Substitutions in a minibinder against a Bacillaceae protein

The starting design is a helical minibinder of 89 residues, and its target is a large polyvalent protein-associated domain-containing protein from Bacillaceae, possibly just one domain of it. All structures and effects on binding described here come from computation, not from measurement.

Target: MKFDILKADEKFRYQLLSRMKQDCYYYLGNGGRNPENLWASNEEKQLKTMKELWKSFPPTDTPEWLTWEDIVSLESRMIGNSSQQTTLDLNS

Starting design: MKKLKKELKKFKNFLKKNKIKIKEAGEYQFYYKIKLNEEQFSALYDIFEEAAEELGIPLGKPGSKKYEKELNKIKKLMVKELKKELKKQ

Predicted complex (target, then binder):
């Protein structure tokens, strides 16, 4: 069963994006960075899906409660703003 | 509580039908271990919107800050009231 969230009606897409936003804040706080609490169950998939949902809205109808910059900030905090260092210790 | 009796019953039945357990973890307890599909989201949010209507709270459109803020308040209220009902002395 393949569910295409980008083709769902507008109300559902707002609701899902809102839920996924809340999942991220829970993950960063009381959820203890457990990816199983995320709707997508994976940090990278979570943020990718949120970006796709956000972009699915016309510029005049993007949610007032979540900006692109908010999503980028969440991504940095969840995947780490210096995560590139974990496999590249030789990074200058 | 009396004002939302119908909506709380629908909420309770929704949780039971979908086997959703309330997790002890702050305000996200009723989302424990579930990934809601489109039908489930619609049913759940219809219940919350009915509760808002019963309380006379205008929500506006789903993309607005007002909708997000008020619906989240309704969600928290419904969880709180349901917990009281289930823990009745």
């Amino acid at each position: 069963m393949k569910f295409d969230i980008l083709k769902a009606d507008e109300k559902f897409r707002y609701q899902l994006l809102s839920r996924m936003k809340q999942d991220c804040y829970y993950y960063l706080g009381n959820g203890g960075r457990n990816p199983e609490n995320l709707w997508a169950s994976n940090e990278e998939k979570q943020l990718k899906t949120m970006k796709e949902l956000w972009k699915s809205f016309p510029p005049t109808d993007t949610p007032e409660w979540l900006t692109w910059e908010d999503i980028v900030s969440l991504e940095s905090r969840m995947i780490g703003n210096s995560s590139q260092q974990t496999t590249l210790d030789l990074n200058s | 509580m009396k004002k939302l009796k119908k909506e709380l019953k629908k909420f309770k039945n929704f949780l039971k039908k979908n086997k959703i357990k309330i997790k002890e973890a702050g305000e996200y307890q009723f989302y424990y271990k579930i990934k809601l599909n489109e039908e489930q989201f619609s049913a759940l949010y219809d219940i919350f919107e009915e509760a808002a209507e019963e309380l006379g709270i205008p929500l506006g459109k789903p993309g607005s800050k007002k909708y997000e803020k008020e619906l989240n308040k309704i969600k928290k209220l419904m969880v709180k009231e349901l917990k009281k009902e289930l823990k009745k002395q």

Residues belong to the binder unless marked as the target's. From helix 3, Glu38 lies against target Phe3 and Phe12, and Phe41 against target Phe12, Gln15, Leu16 and Arg19. The loop containing Pro62 and Gly63 meets target Lys11, Tyr14, Glu64 and Trp65. From helix 4, Glu68 reaches target Ser18, Lys21 and Trp65, while Tyr28, in an earlier loop, rests on target Gln22 and Tyr26. This design is the first running best.

1. Lys65His and Glu68Tyr. Lys65 lies against target Glu64 and forms a backbone hydrogen bond to it. Glu68 hydrogen-bonds to target Ser18, pairs with target Lys21 and touches target Trp65. Predicted affinity decreases sharply, and the mutant has no reliable docked position. Trading a carboxylate for a bulky ring at 68 may be responsible, but the substitutions cannot be separated.

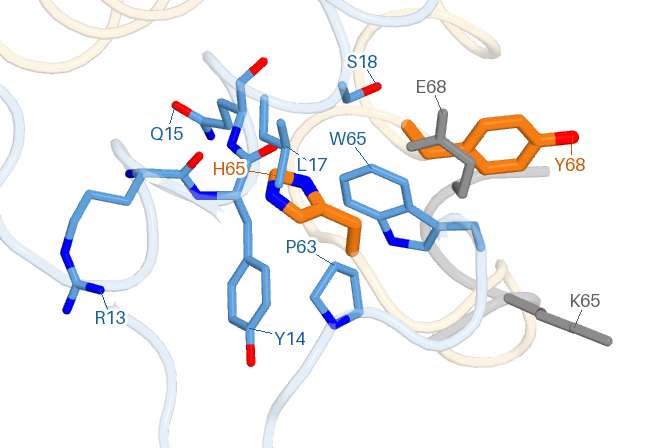
Glu68Tyr and Lys65His, laid onto the earlier pose near target Tyr14, Ser18 and Trp65, with old side chains gray, new ones orange and target residues blue. Throughout, dashed lines are the polar contacts of just the one model drawn; only those that persist from model to model count as bonds in the text.

2. Lys23Thr. This loop lysine has no persistent contact with the target. Predicted binding is essentially unchanged, so the starting design stays. Threonine also makes no lasting contact, and a new salt bridge from Asp46 to target Lys11 brings no evident benefit.

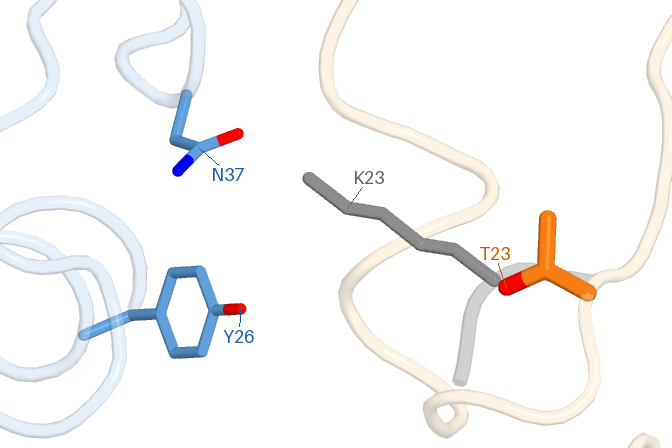
Lys23Thr with target Tyr26 and Asn37.

3. Ile34Ala. Ile34, in helix 2, hydrogen-bonds to target Arg19 through its backbone. The substitution is predicted to improve binding, and this mutant becomes the running best. Alanine only grazes target Arg19, and Lys35 loses its hydrogen bond to target Ser41, so the contacts do not explain the gain.

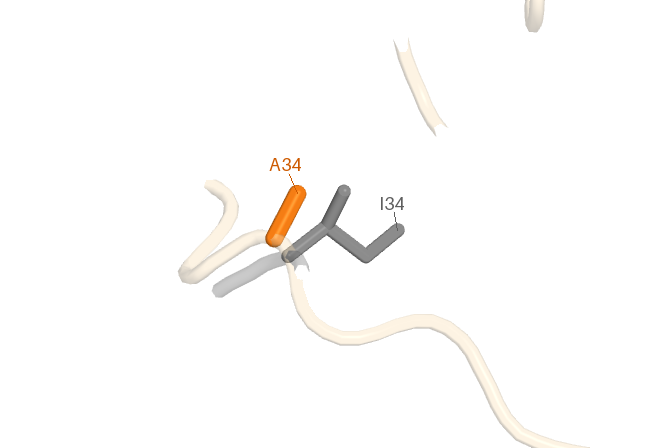
Ile34Ala, with no target residue close enough to draw.

4. Pro62Met. Pro62 rests on target Lys11 and Tyr14, with a backbone hydrogen bond to target Trp65. The change is expected to hurt badly. No dependable pose remains, possibly because the rigid proline ring shapes this loop in a way flexible methionine cannot.

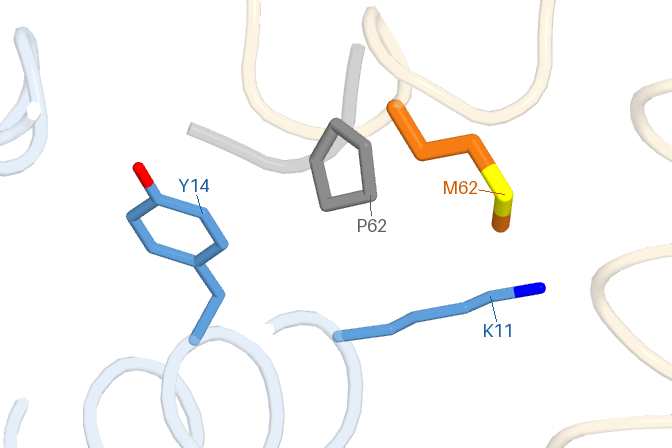
Pro62Met, laid onto the earlier pose beside target Lys11 and Tyr14.

5. Lys35Val. In the running best, Lys35 sits near the like charge of target Lys45. Predicted affinity holds about level, and the substitution is not kept. Valine brushes target Trp39, and any relief from charge repulsion appears too small to matter.

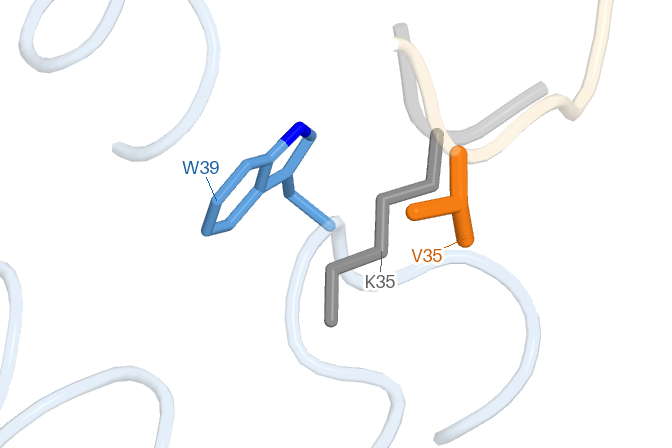
Lys35Val beside target Trp39.

6. Tyr31Leu, Tyr32Arg, Ala34Ile and Asn72Gln. Both tyrosines lie against target Arg19, which Ala34 just reaches, and Asn72 hydrogen-bonds to target Gln22. The set is predicted to impair binding. Leu31 and Ile34 have no stable contact, Arg32 makes a backbone hydrogen bond to target Arg19, and Gln72 only skims target Gln22. Losing aromatic cover over the arginine may contribute, although the mutant also undoes the favorable Ile34Ala.

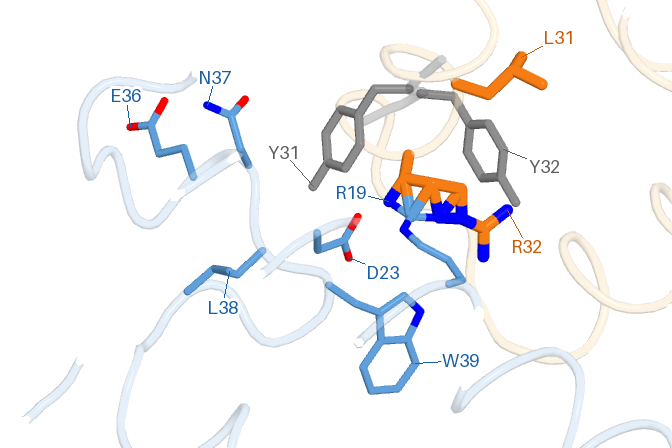
Tyr32Arg and Tyr31Leu with target Arg19, Asp23 and Trp39.

7. Glu38Asp. Glu38 lies against target Phe12. Predicted affinity decreases steeply. Aspartate still touches target Phe12 and also meets target Phe3, so lost contact is not the explanation. The shorter side chain may hold its charge too close to these nonpolar rings, and it is less suited to a helix.

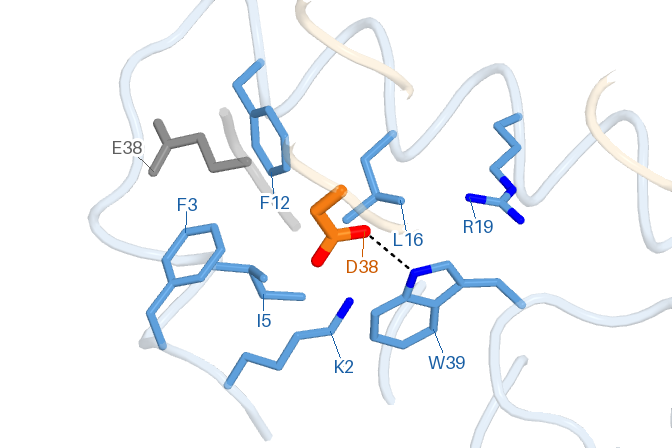
Glu38Asp among target Phe3, Ile5, Phe12 and Trp39.

8. Gln29Pro, Glu49Leu, Lys65Phe and Leu71Met. Gln29 touches target Tyr26, Glu49 forms a salt bridge with target Lys11, Lys65 engages target Glu64, and Leu71 has no regular partner. Predicted affinity increases, and all four substitutions enter the running best. Phe65 keeps the contacts with target Glu64 and adds packing on target Trp65, Leu49 lies against target Lys11, and Pro29 and Met71 make no lasting contact. Glu38 gains target Ile5 and Trp39, although Pro62 loses some of its contacts. The added nonpolar packing is a plausible cause, but no substitution can be credited alone.

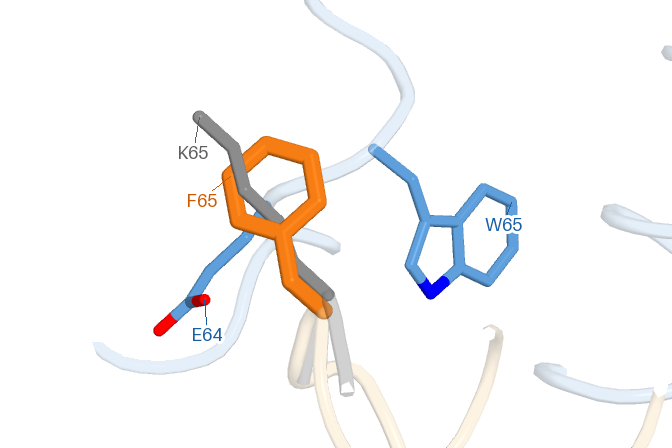
Lys65Phe beside target Glu64 and Trp65.

9. Leu36Gln, Phe41Trp, Gly63Asp and Glu68Ser. Leu36 grazes target Trp39, and Phe41 sits among target Phe12, Gln15, Leu16, Arg19 and Trp39. Gly63 makes backbone hydrogen bonds to target Glu64 and Trp65, while Glu68 holds target Ser18, Lys21 and Trp65. Together they are expected to hurt severely. The mutant cannot be placed with confidence. Tryptophan may overfill the pocket, but several parts of the interface change at once.

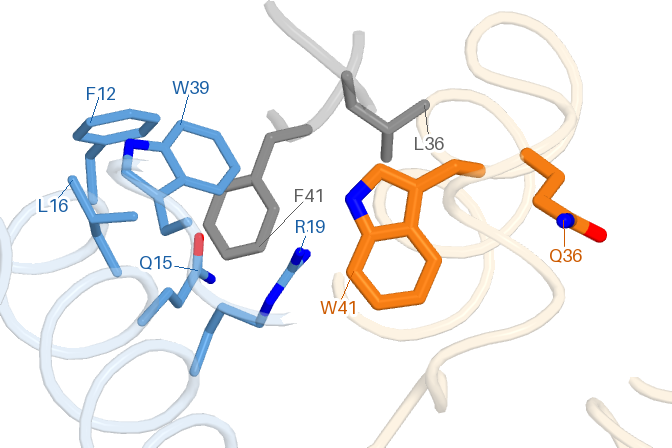
Phe41Trp and Leu36Gln, laid onto the earlier pose near target Phe12, Arg19 and Trp39.

10. Lys33Val, Lys35Arg, Leu49Val and Glu68Asp. Lys33 just reaches target Asn37, and Lys35 hydrogen-bonds to target Ser41 and the backbone of target Glu36 and Leu38. Leu49 touches target Lys11, and Glu68 contacts target Ser18, Lys21 and Trp65. Predicted affinity decreases greatly. The binder shifts, and of the new residues only Val33 holds a contact, a backbone hydrogen bond to target Arg19. Asp68 may be too short to reach its partners, though Glu38 and Phe41 also lose packing.

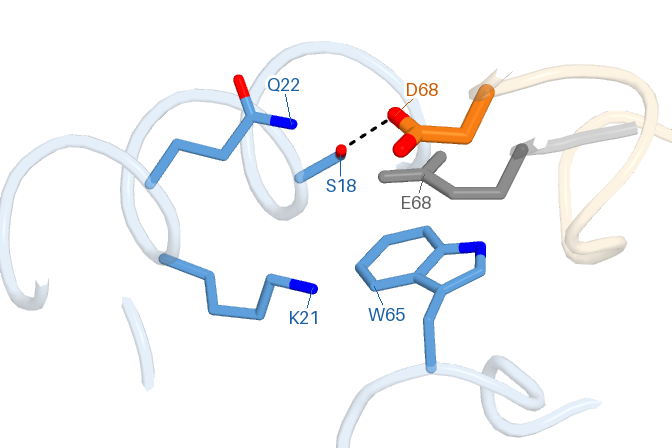
Glu68Asp near target Ser18, Lys21, Gln22 and Trp65.

11. Leu4Ala and Ala25Pro. Neither loop residue is in regular contact with the target. The pair is expected to help and is carried into the running best. The new residues also stay off the target, but Tyr28 gains packing on target Gln22 and Asp23 and a hydrogen bond to the latter. Leu49 and Glu68 lose their contacts with target Lys11 and Lys21, respectively. Pro25 may stiffen the loop that presents Tyr28, though its effect is not isolated.

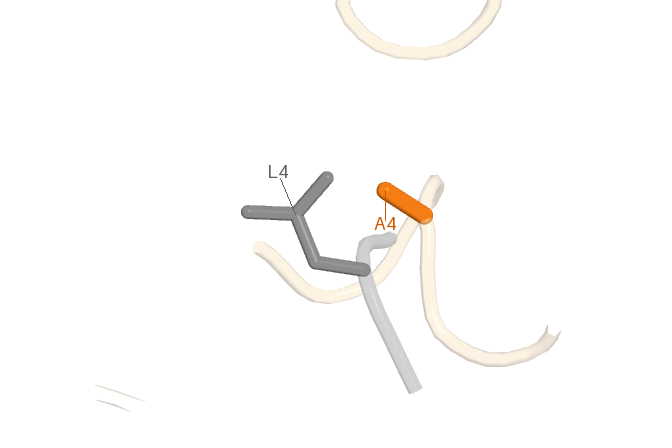
Leu4Ala, with no target residue within drawing range.

12. Lys33Pro, Ser42Thr, Phe65Tyr and Glu68Arg. Lys33 now packs against and hydrogen-bonds to target Tyr26, and Ser42 touches target Phe12. Phe65 covers target Glu64 and Trp65, and Glu68 meets target Ser18 and Trp65. The mutant is predicted to impair binding strongly. Tyr65 and Arg68 preserve the old contacts, but Arg68 brings positive charge beside target Lys21. Pro33 loses target Tyr26, and Thr42 only grazes target Phe3 and Phe12. Charge repulsion and a proline within helix 2 are both plausible causes.

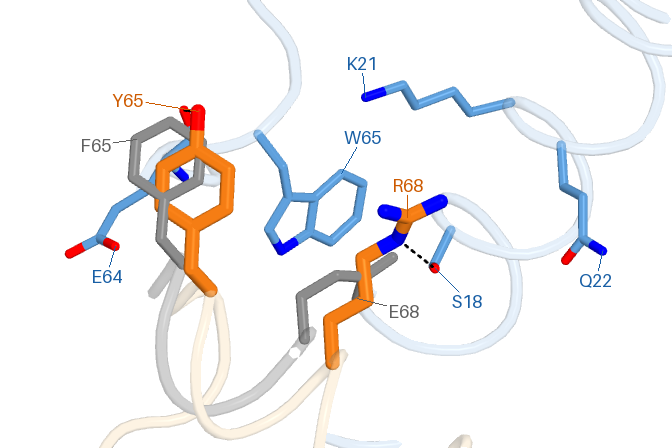
Glu68Arg and Phe65Tyr with target Ser18, Lys21, Glu64 and Trp65.

13. Lys33Asp and Phe41Leu. Lys33 engages target Tyr26, and Phe41 occupies the pocket between target Phe12, Gln15, Leu16, Arg19 and Trp39. A large decrease in affinity is predicted. The pose moves, Asp33 has no stable partner, and Leu41 retains only target Phe12 and Leu16. Tyr28 also comes away from target Asp23 and Tyr26. Either substitution could drive these losses.

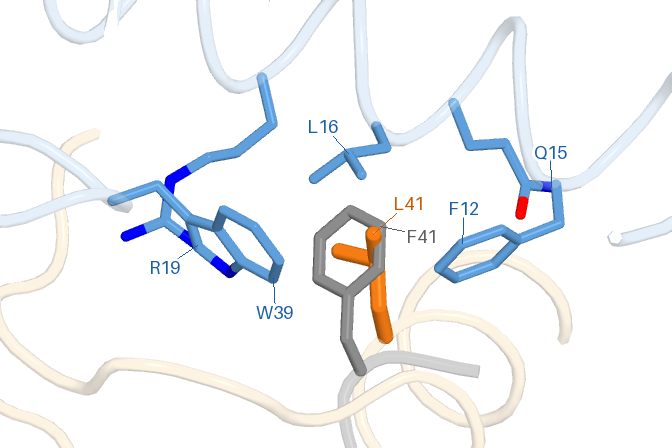
Phe41Leu among target Phe12, Gln15, Leu16, Arg19 and Trp39.

14. Phe41Leu and Asp46Glu. Phe41 sits in the same pocket, while Asp46 has no persistent target contact. This pair is expected to hurt considerably. Leu41 again reaches only target Phe12 and Leu16, Glu46 finds no partner, and Tyr32 loses its backbone bond to target Arg19. The recurring loss of packing points toward the smaller side chain at 41.

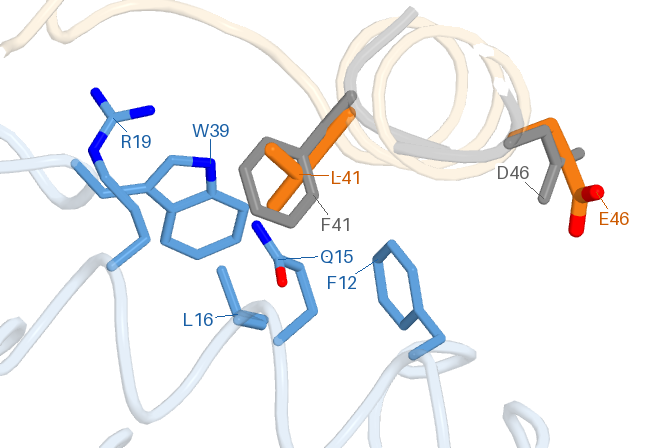
Phe41Leu and Asp46Glu with target Phe12, Leu16, Arg19 and Trp39.

15. Lys23Thr, Tyr32Arg, Asn37Ser and Ser64Asp. Lys23 is free of the target, and Tyr32 lies on target Arg19 and Gln22, with a backbone bond to the arginine. Asn37 brushes target Trp39, and Ser64 brushes target Glu64 and Trp65. Predicted affinity decreases drastically, leaving no credible pose. Lys23Thr was neutral earlier, so suspicion falls on the others. Arg32 near target Arg19 and Asp64 near target Glu64 could each introduce repulsion.

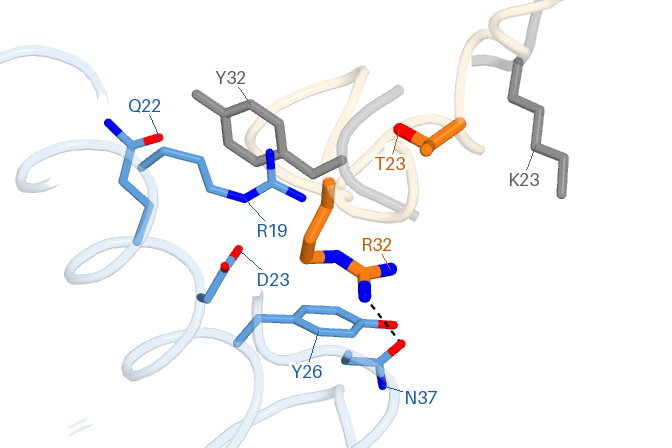
Tyr32Arg and Lys23Thr near target Arg19, Gln22, Asp23 and Tyr26.

16. Leu15Val. Leu15, in helix 1, makes no lasting contact with the target. The substitution is predicted to impair binding. Valine makes none either, but Tyr28 loses its hydrogen bond to the backbone of target Asn37. The effect is probably indirect, perhaps because the smaller, β-branched residue supports the binder's fold less well.

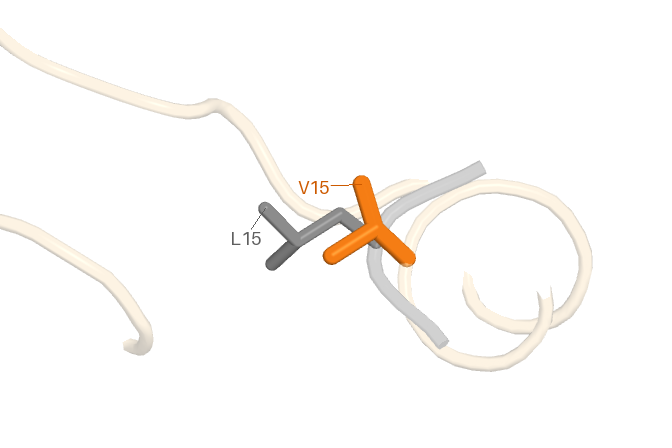
Leu15Val, with no target residue near enough to show.

17. Ser42Gly and Gly63Asp. Ser42 touches target Phe12, and the Gly63 backbone bonds to target Glu64 and Trp65. The modelled affinity decreases sharply. As in the earlier mutant with Asp63, no reliable pose emerges. A charged side chain may not fit this close backbone approach, although glycine at 42 could also weaken helix 3.

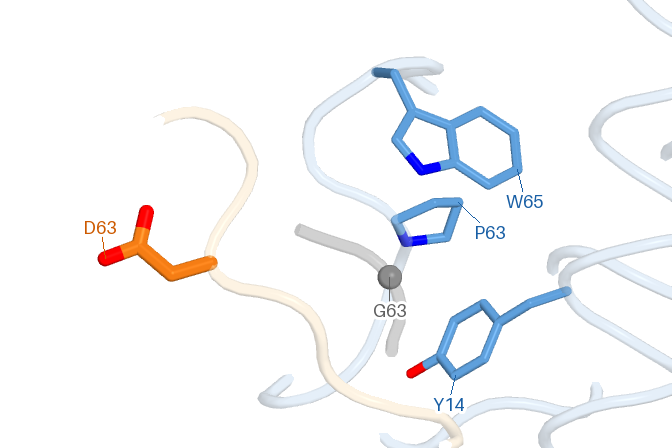
Gly63Asp, laid onto the earlier pose near target Tyr14, Pro63 and Trp65.

18. Glu27Tyr, Tyr28Asp, Glu38Gln and Pro62Lys. Glu27 skims target Gln22 and Asn30. Tyr28 lies across target Gln22, Asp23 and Tyr26 and hydrogen-bonds to target Asp23 and the target Asn37 backbone. Glu38 touches target Phe3, Ile5, Phe12 and Trp39, and Pro62 touches target Lys11 and Tyr14. The combination is expected to hurt heavily. Tyr27 and Asp28 make no stable contact, Gln38 loses target Trp39, and Lys62 keeps the proline's packing partners. Removing the Tyr28 ring is a likely contributor, but it is not tested alone.

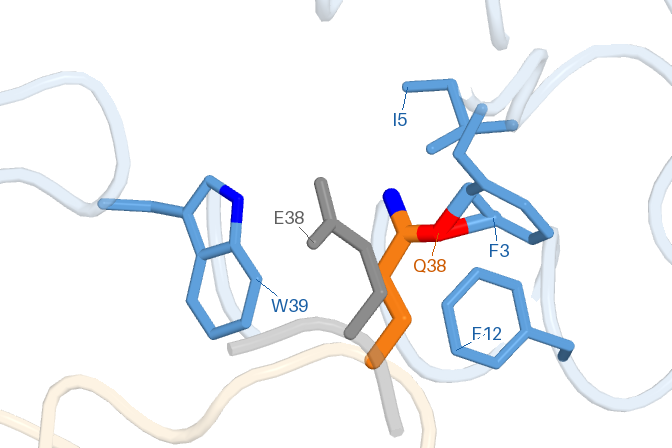
Glu38Gln among target Phe3, Ile5, Phe12 and Trp39.

19. Phe41Leu. Phe41 contacts target Phe12, Gln15, Leu16, Arg19 and Trp39. On its own, this substitution is predicted to impair binding greatly. Leucine touches only target Phe12 and Trp39, and Tyr28 and Lys33 lose their hydrogen bonds to the target. Leucine apparently cannot span the pocket as the flat ring does, which could account for much of the loss in mutants 13 and 14.

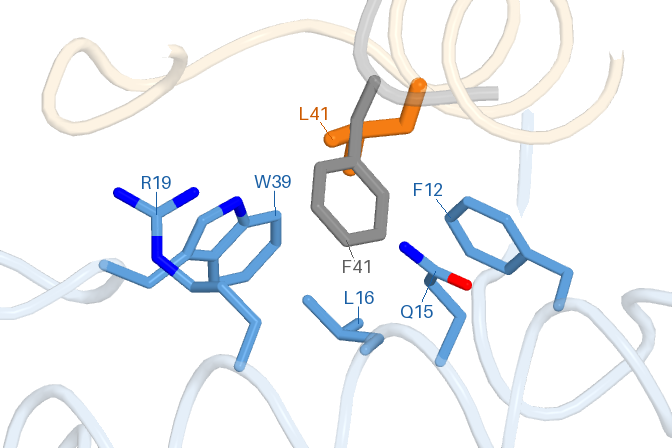
Phe41Leu with target Phe12, Gln15, Leu16, Arg19 and Trp39.

The best design overall is mutant 11, which carries Leu4Ala, Ala25Pro, Gln29Pro, Ile34Ala, Glu49Leu, Lys65Phe and Leu71Met. Its predicted binding is far better than the starting design's, and its interface is modelled with confidence.

Final design: MKKAKKELKKFKNFLKKNKIKIKEPGEYPFYYKAKLNEEQFSALYDIFLEAAEELGIPLGKPGSFKYEKEMNKIKKLMVKELKKELKKQ

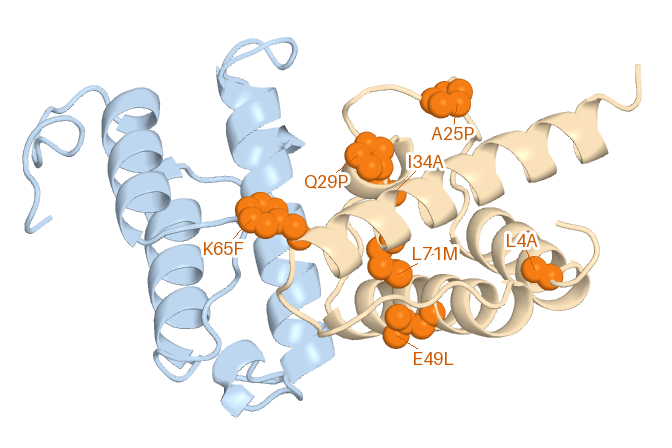
The final complex, with the target pale blue, the binder pale orange and side chains that differ from the start as orange spheres.

Against this target, the predictions favor phenylalanine at 41 in the pocket around target Phe12, Leu16 and Arg19, glutamate at 38 beside target Phe3 and Phe12, and proline at 62 against target Lys11 and Tyr14. Single substitutions support these choices and argue against Leu41, Asp38 and Met62. Away from the interface, alanine is favored over isoleucine at 34, and leucine over valine at 15.

With less certainty, because the evidence comes from combined substitutions, the predictions favor tyrosines at 28 and 32 over the target helix bearing Arg19, Gln22 and Asp23. They also favor glycine at 63 for backbone hydrogen bonding, phenylalanine at 65 against target Trp65, and glutamate at 68 reaching target Ser18. The changes they suggest avoiding are shorter side chains at the main packing positions, positive charge beside target Arg19 or Lys21, and negative charge near target Glu64.